Client: The target is a chemotaxis phosphatase CheX-like domain-containing protein from Pseudomonadota: MANLNEDELKVFVEAVRHYFQHQTGKQAEIRASYLADIGMPRYDYTGLITLSGKFRGCVYFSAPRLMVRELLIQLQEPDTREDNLLDAVGEVANTIAGNARRHFGNALDISVPVTIRGESEAIRSSVRARPFAILLRWQRHEAVVVVDIDSAN

The starting minibinder is: NEEEEILDDMKAAFAQFIQQLRKLVKQAVKSGGDGEAAEKAFKLAQKLVRSFLRIVNRLLRKLKKLQQ

In silico complex, binder last:
Amino acid sequence: MANLNEDELKVFVEAVRHYFQHQTGKQAEIRASYLADIGMPRYDYTGLITLSGKFRGCVYFSAPRLMVRELLIQLQEPDTREDNLLDAVGEVANTIAGNARRHFGNALDISVPVTIRGESEAIRSSVRARPFAILLRWQRHEAVVVVDIDSAN
Amino acid sequence: NEEEEILDDMKAAFAQFIQQLRKLVKQAVKSGGDGEAAEKAFKLAQKLVRSFLRIVNRLLRKLKKLQQ
């Protein structure tokens, strides 16, 4: 069982920071902890990416409805219907995973994003390591990116 | 600096899009004519293309603003 080392985890933290700064122009406040220490944060929408190659497992972004609506507004996407809110969280997860892939290169493959409405109970069944939580506050909204992966041999 | 970051973001988005698209095509080929699986792969590919175009368009808008 090999958790991410500190340098690898830093890549994911920076991937999250990069997303909000460059996509919205507004910085997110970020702190990280193990998921077990904070419980399982549960928000309205979740975008999930499965990783394979150097790492295996999943990364997901979970956020409340109001935050996702504000995100679309900042991205100049006027359609805030439910389907587009779901697409947005998938896109966030996808872009964050892609930012991390920039560092790891071809050694890391990412899936097409999956979107989930409501609580992310189904995601827990694929946990193989001690998940790490990247807690963020953006525009007074709270959200989380969970990194639930380990090194593949 | 900012221009370089936008170009790097475009490059990364394209590389990611190609890797994801190849994965969907491989899954569709392996499905061997399973109509439901093929339809799902096609819909996912359409979403992937739309998302990629949105990301590129946002980056192009940022680049245009830097020229002003």

Consultant: None of these binders has been made or tested; all structures and binding effects are predictions.

Client: How does Q20→I + K47→N in the binder affect the favourability of binding?

Consultant: It is predicted to drop sharply, with no reliable pose. Binder Q20 hydrogen-bonds to target N94 and the S111 backbone, while binder K47 forms a salt bridge with target D87. Isoleucine lacks the amide and asparagine the charge, so either loss could matter.

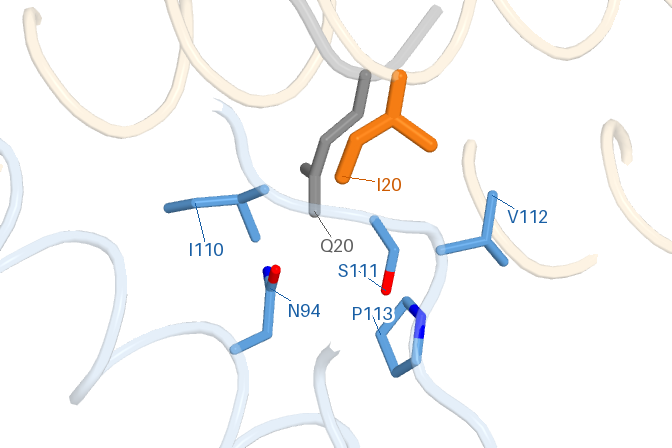
Q20→I is shown with the old side chain gray, the new one orange, and target N94, I110 and S111 blue. In every panel, a dashed line is a polar contact in that particular model; only those that persist from model to model count as bonds in the text.

Client: What's the binding outcome of D8→E + A12→T + I55→V?

Consultant: No meaningful shift is predicted. Binder E8 reaches target R102 better, and T12 adds a hydrogen bond to it and contact with target G98. Valine, like isoleucine, rests against target E91. The added contacts bring no net gain, so the start remains the running best.

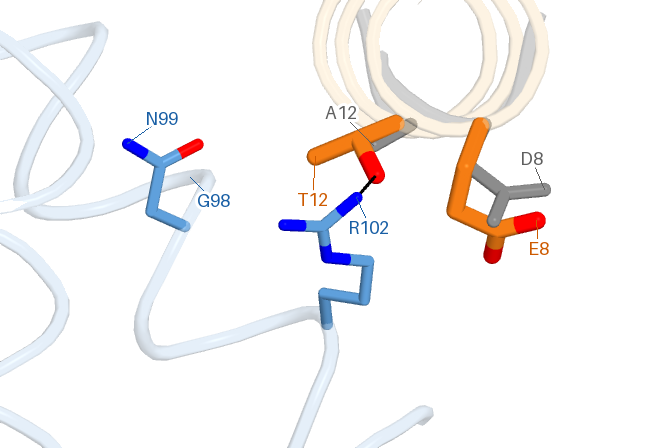
A12→T and D8→E appear with target G98, N99 and R102.

Client: How does the D8→E + A12→T + L44→Q mutant fare against the running best?

Consultant: Far worse in the predictions, with no dependable placement. The first two edits were just tolerated, which points to L44→Q. Binder L44 only grazes target V112, so its hydrophobic side chain may also support the binder's fold.

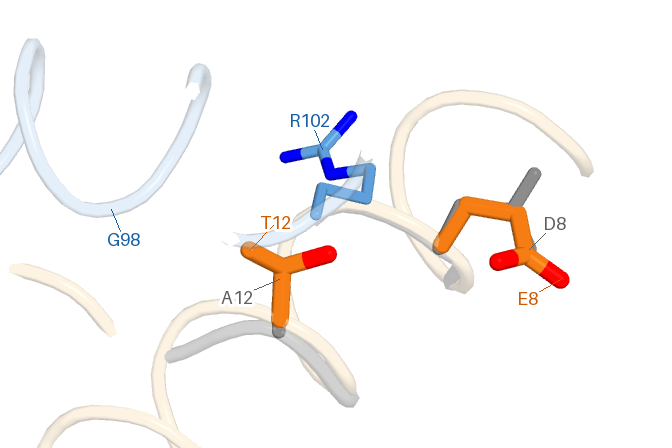
A12→T and D8→E are overlaid on the earlier pose beside target G98 and R102.

Client: What does K23→H + L24→I do to favourability?

Consultant: It is essentially unaffected, as modelled. Binder position 23 trades a hydrogen bond to target S52 for contact with S111, and isoleucine preserves leucine's hydrophobic contact with target V112.

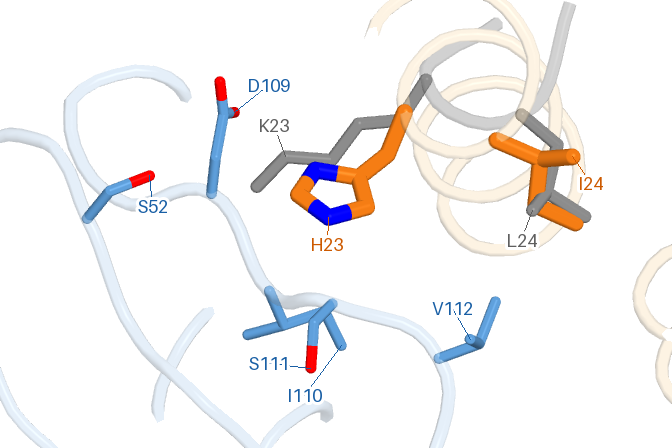
K23→H and L24→I appear with target S52, S111 and V112.

Client: What's the outcome of L44→Q + R61→K + K65→A?

Consultant: A large predicted reduction, with no trustworthy pose. The original residues only brush the target, at V112, L75 and Q76. L44→Q is again a suspect, though it isn't isolated.

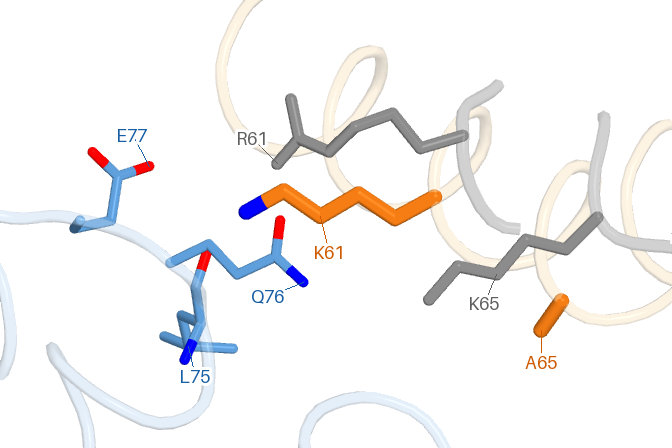
R61→K and K65→A are overlaid on the earlier pose near target L75 and Q76.

Client: How does A12→T + Q16→N + L21→M fare?

Consultant: It is predicted to fare better, and becomes the running best. Binder N16 gives up glutamine's hydrogen bonds to target N94 for bonds to R101 and the G98 backbone, still touching I110. Binder T12 stays against target R102, which gains a salt bridge from binder D8. Position 21 has no steady target contact either way. The shorter amide plausibly fits better, but the three edits share the credit.

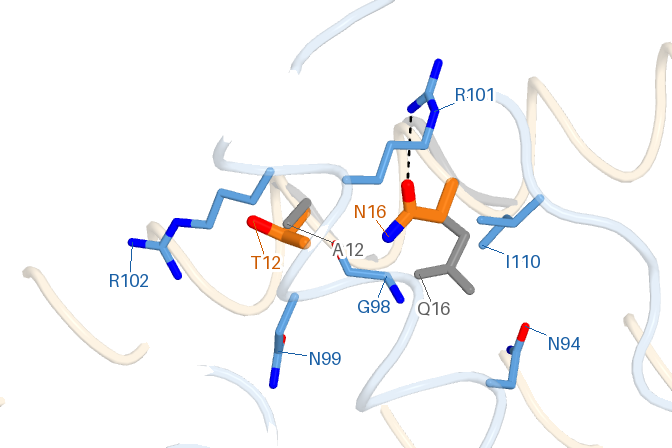
Q16→N and A12→T appear with target N94, G98, R101 and R102.

Client: How is favourability affected by N1→S + N16→D?

Consultant: It falls steeply in the prediction, leaving the pose uncertain. Binder N1 has no lasting target contact, making position 16 the likelier cause. Aspartate might attract target R101, but cannot donate asparagine's hydrogen bond to the G98 backbone.

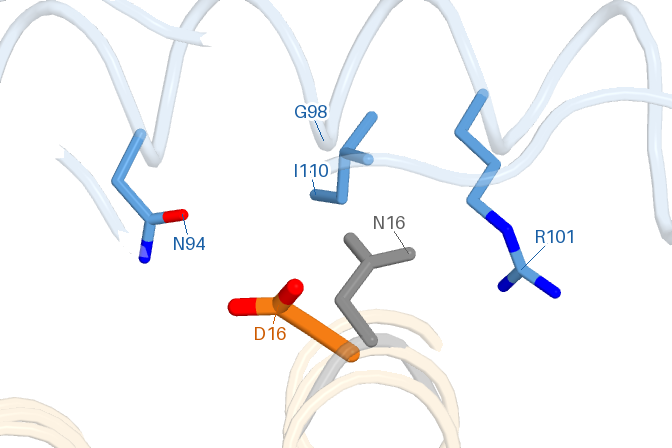
N16→D is overlaid on the earlier pose with target G98, R101 and I110.

Client: What comes of D8→S + K23→R + L48→I?

Consultant: A reduction in predicted binding. Short, neutral serine loses the salt bridge to target R102. Binder R23 settles against target S111, and I48 touches target P113 as well as V112, apparently without compensating.

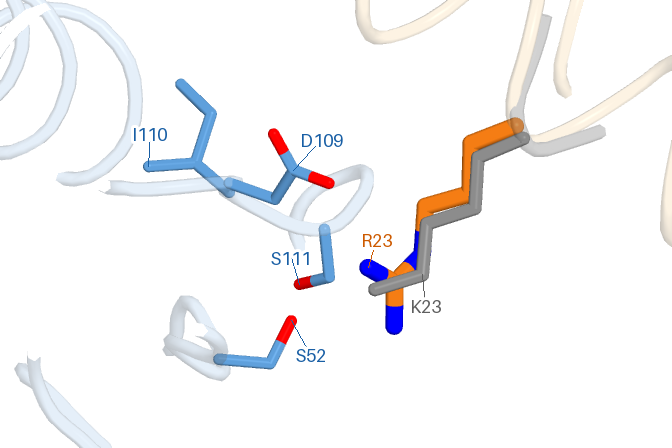
K23→R appears with target S52, I110 and S111.

Client: How does D8→Y + Q19→Y + L24→I compare with the running best?

Consultant: It is expected to fare far worse. Binder Y8 touches target R102 without the salt bridge, Y19 swaps a hydrogen bond to target R101 for one to D109, and I24 still meets target V112. Binder N16 also loses its hydrogen bonds, suggesting that the bulky rings disturb the first helix's seating.

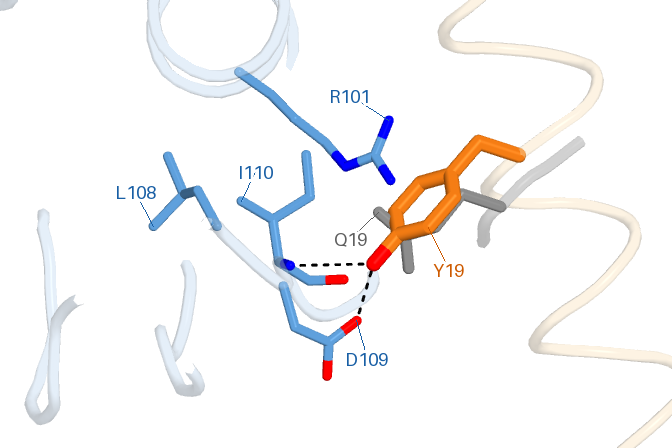
Q19→Y appears with target R101, D109 and I110.

Client: How does favourability respond to E5→K + R61→K?

Consultant: It is computed to fall a long way, and no convincing pose emerges. Binder E5 only skims target H22, as R61 does target L75 and Q76. Charge reversal is the more drastic edit, but these light contacts don't explain the result.

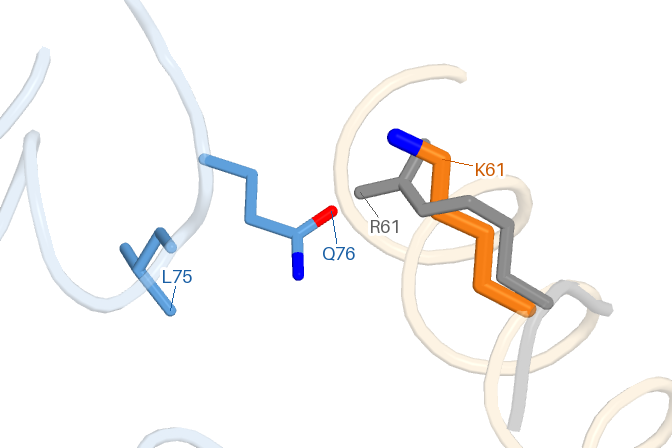
R61→K is overlaid on the earlier pose beside target L75 and Q76.

Client: What's the binding outcome of T12→Q + K47→R?

Consultant: A predicted reduction. Binder Q12 keeps the contact with target R102, and R47 the salt bridge with target D87. However, binder D8 loses its bridge to R102, perhaps because the longer glutamine crowds that arginine.

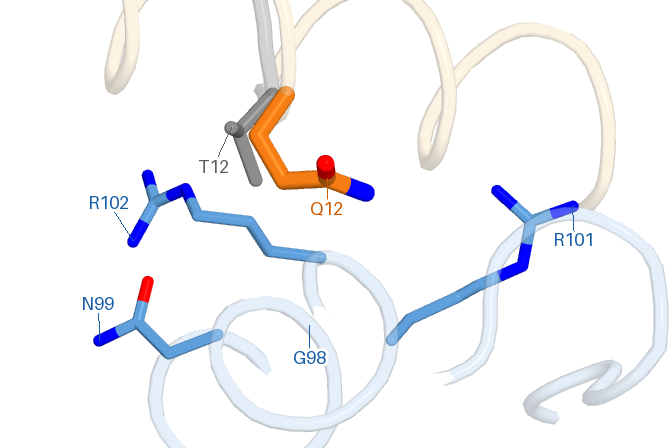
T12→Q appears with target G98 and R102.

Client: How does T12→E + Q19→A + R61→T fare?

Consultant: Far worse, by prediction. Alanine removes binder Q19's hydrogen bonds to target R101 and the I110 backbone, a plausible cost, while T61 sheds only faint contacts. Binder E12 lies against target G98 and R102, but binder D8 loses its salt bridge and N16 its hold on G98.

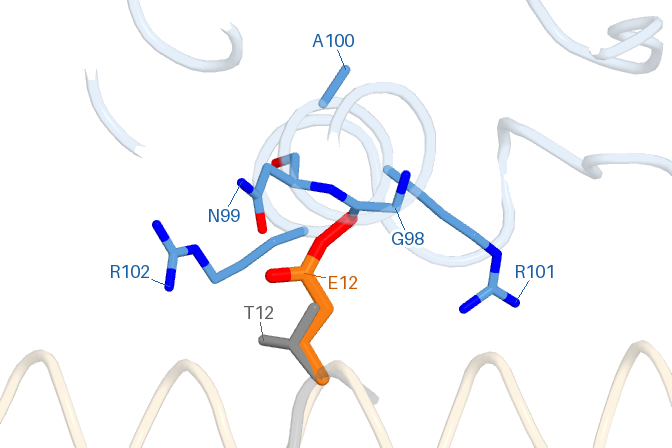
T12→E appears with target G98, R101 and R102.

Client: What happens to favourability with T12→D + Q19→W?

Consultant: It is predicted to drop greatly. Binder D12 gains a salt bridge to target R102 and a hydrogen bond to N99. But tryptophan merely leans on target D109, without glutamine's hydrogen bonds, and binder N16 loses its bond to target G98. Those losses seem to outweigh the gains.

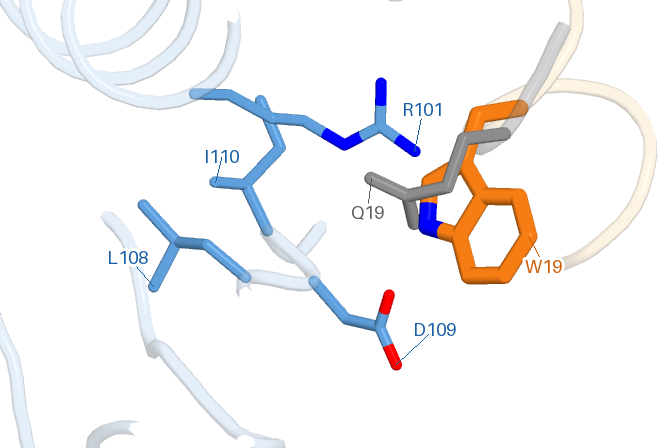
Q19→W appears with target R101, D109 and I110.

Client: What results from K23→M + L24→I + R58→M?

Consultant: Weaker modelled binding. Binder M23 sits closer against target I110 and S111, and I24 stays on target V112. Neutral M58 forfeits arginine's salt bridges to target E77 and E91, probably the main cost in this acidic patch.

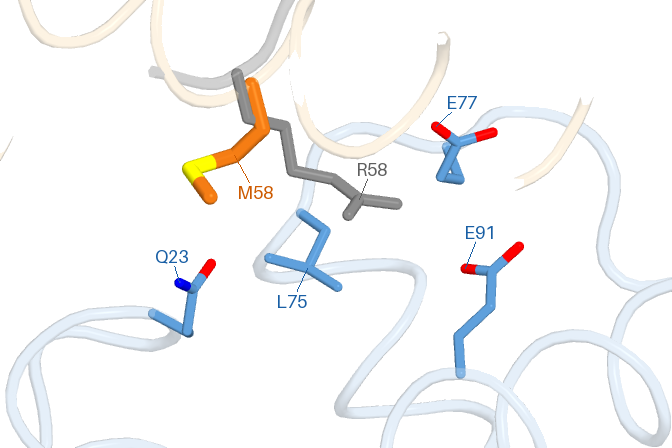
R58→M appears with target L75, E77 and E91.

Client: How does D8→E + V56→Q fare?

Consultant: Better, as predicted, making it the running best. Binder E8 retains the contact and salt bridge with target R102, while position 56 makes no steady target contact before or after. Glutamate's reach may help, but it brought no clear gain in an earlier combination, and the contacts don't settle which edit matters.

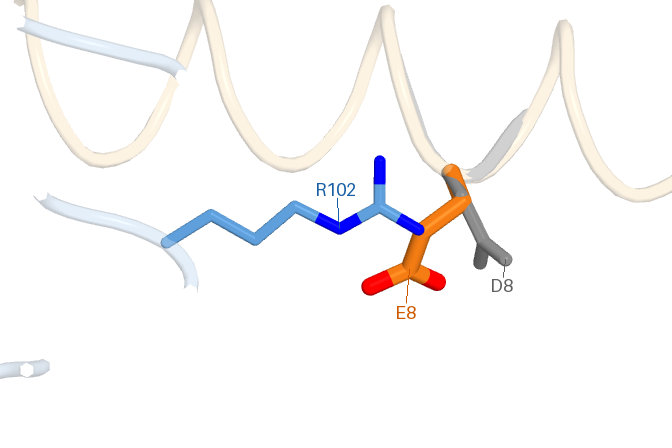
D8→E appears with target R102.

Client: How is favourability affected by L44→Q + R54→K?

Consultant: It goes far down in the prediction, with no reliable placement. In the running best, binder L44 rests on target V112 and R54 forms a salt bridge with target E91. Lysine keeps the charge, whereas glutamine puts a polar group at a hydrophobic contact, again implicating position 44.

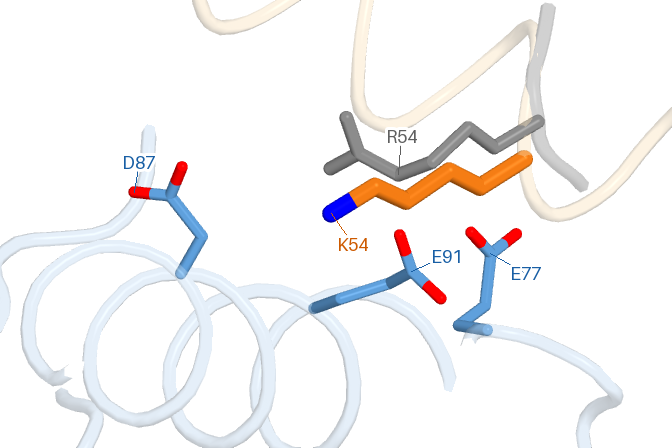
R54→K is overlaid on the earlier pose with target E77, D87 and E91.

Client: What's the outcome of A41→V + R54→K + R61→K?

Consultant: No meaningful predicted shift. Binder position 41 stays off the target, and K61 keeps the hydrogen bond to target Q76. Binder K54 and E8 lack the earlier salt bridges, and S51 loses its hydrogen bond to target E91, at little apparent cost. Tolerance of both lysines strengthens the case against L44→Q and E5→K.

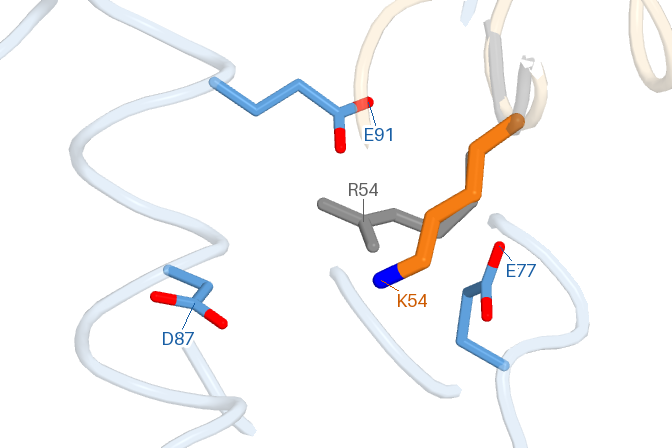
R54→K appears with target E77, D87 and E91.

Client: How does the A28→V + K40→R mutant fare?

Consultant: About equally, in the predictions. Neither binder position engages the target steadily, with either side chain.

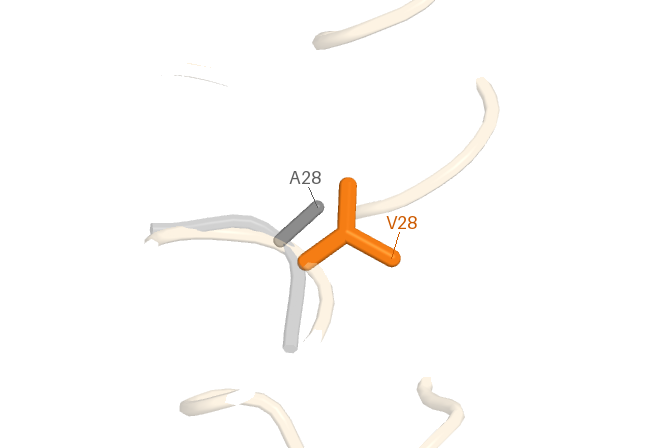
A28→V is shown with no target residue close enough to draw.

Client: What does Q46→V + I55→V + R61→K do to favourability?

Consultant: It is expected to stay about level. Binder position 46 remains off the interface, V55 keeps the contact with target E91, and K61 loses the hydrogen bond to target Q76, which therefore looks dispensable.

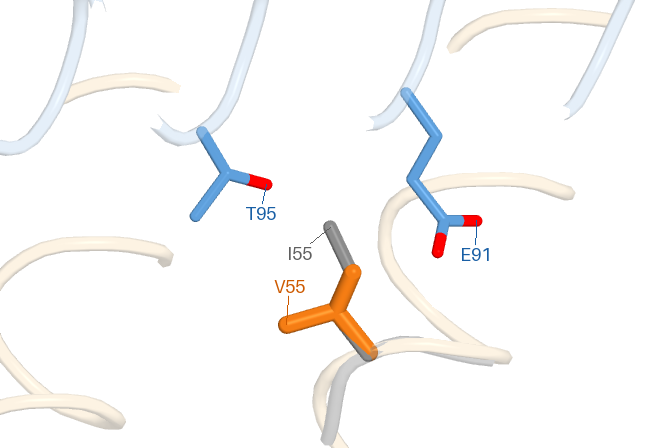
I55→V appears with target E91 and T95.

Client: Which design is best overall?

Consultant: The one carrying D8→E + A12→T + Q16→N + L21→M + V56→Q, predicted to bind far better than the start, with a confidently modelled interface: NEEEEILEDMKTAFANFIQQMRKLVKQAVKSGGDGEAAEKAFKLAQKLVRSFLRIQNRLLRKLKKLQQ

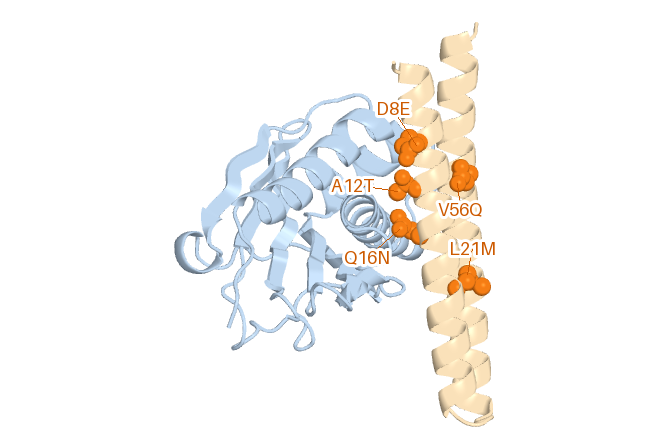
The whole final complex shows the target pale blue, the binder pale orange, and side chains differing from the start as orange spheres.

Client: What does this target want from a binder?

Consultant: On the binder's first helix, the predictions favour acids at 8 and 9 for target R102, with compact threonine at 12. Amides follow: binder N16 for target G98 and R101, Q19 for target R101 and I110, and Q20 for target N94 and S111.

On the second helix, they favour leucines at 44 and 48 against target V112, a positive charge at 47 for target D87, and arginine at 58 for target E77 and E91. Binder positions 54, 55 and 61 tolerate conservative edits.

They argue against glutamine at 44, aspartate at 16, lysine at 5, alanine or aromatics at 19, and removing the charge at 8 or 58. Each of these came with other edits, so the individual preferences remain inferences.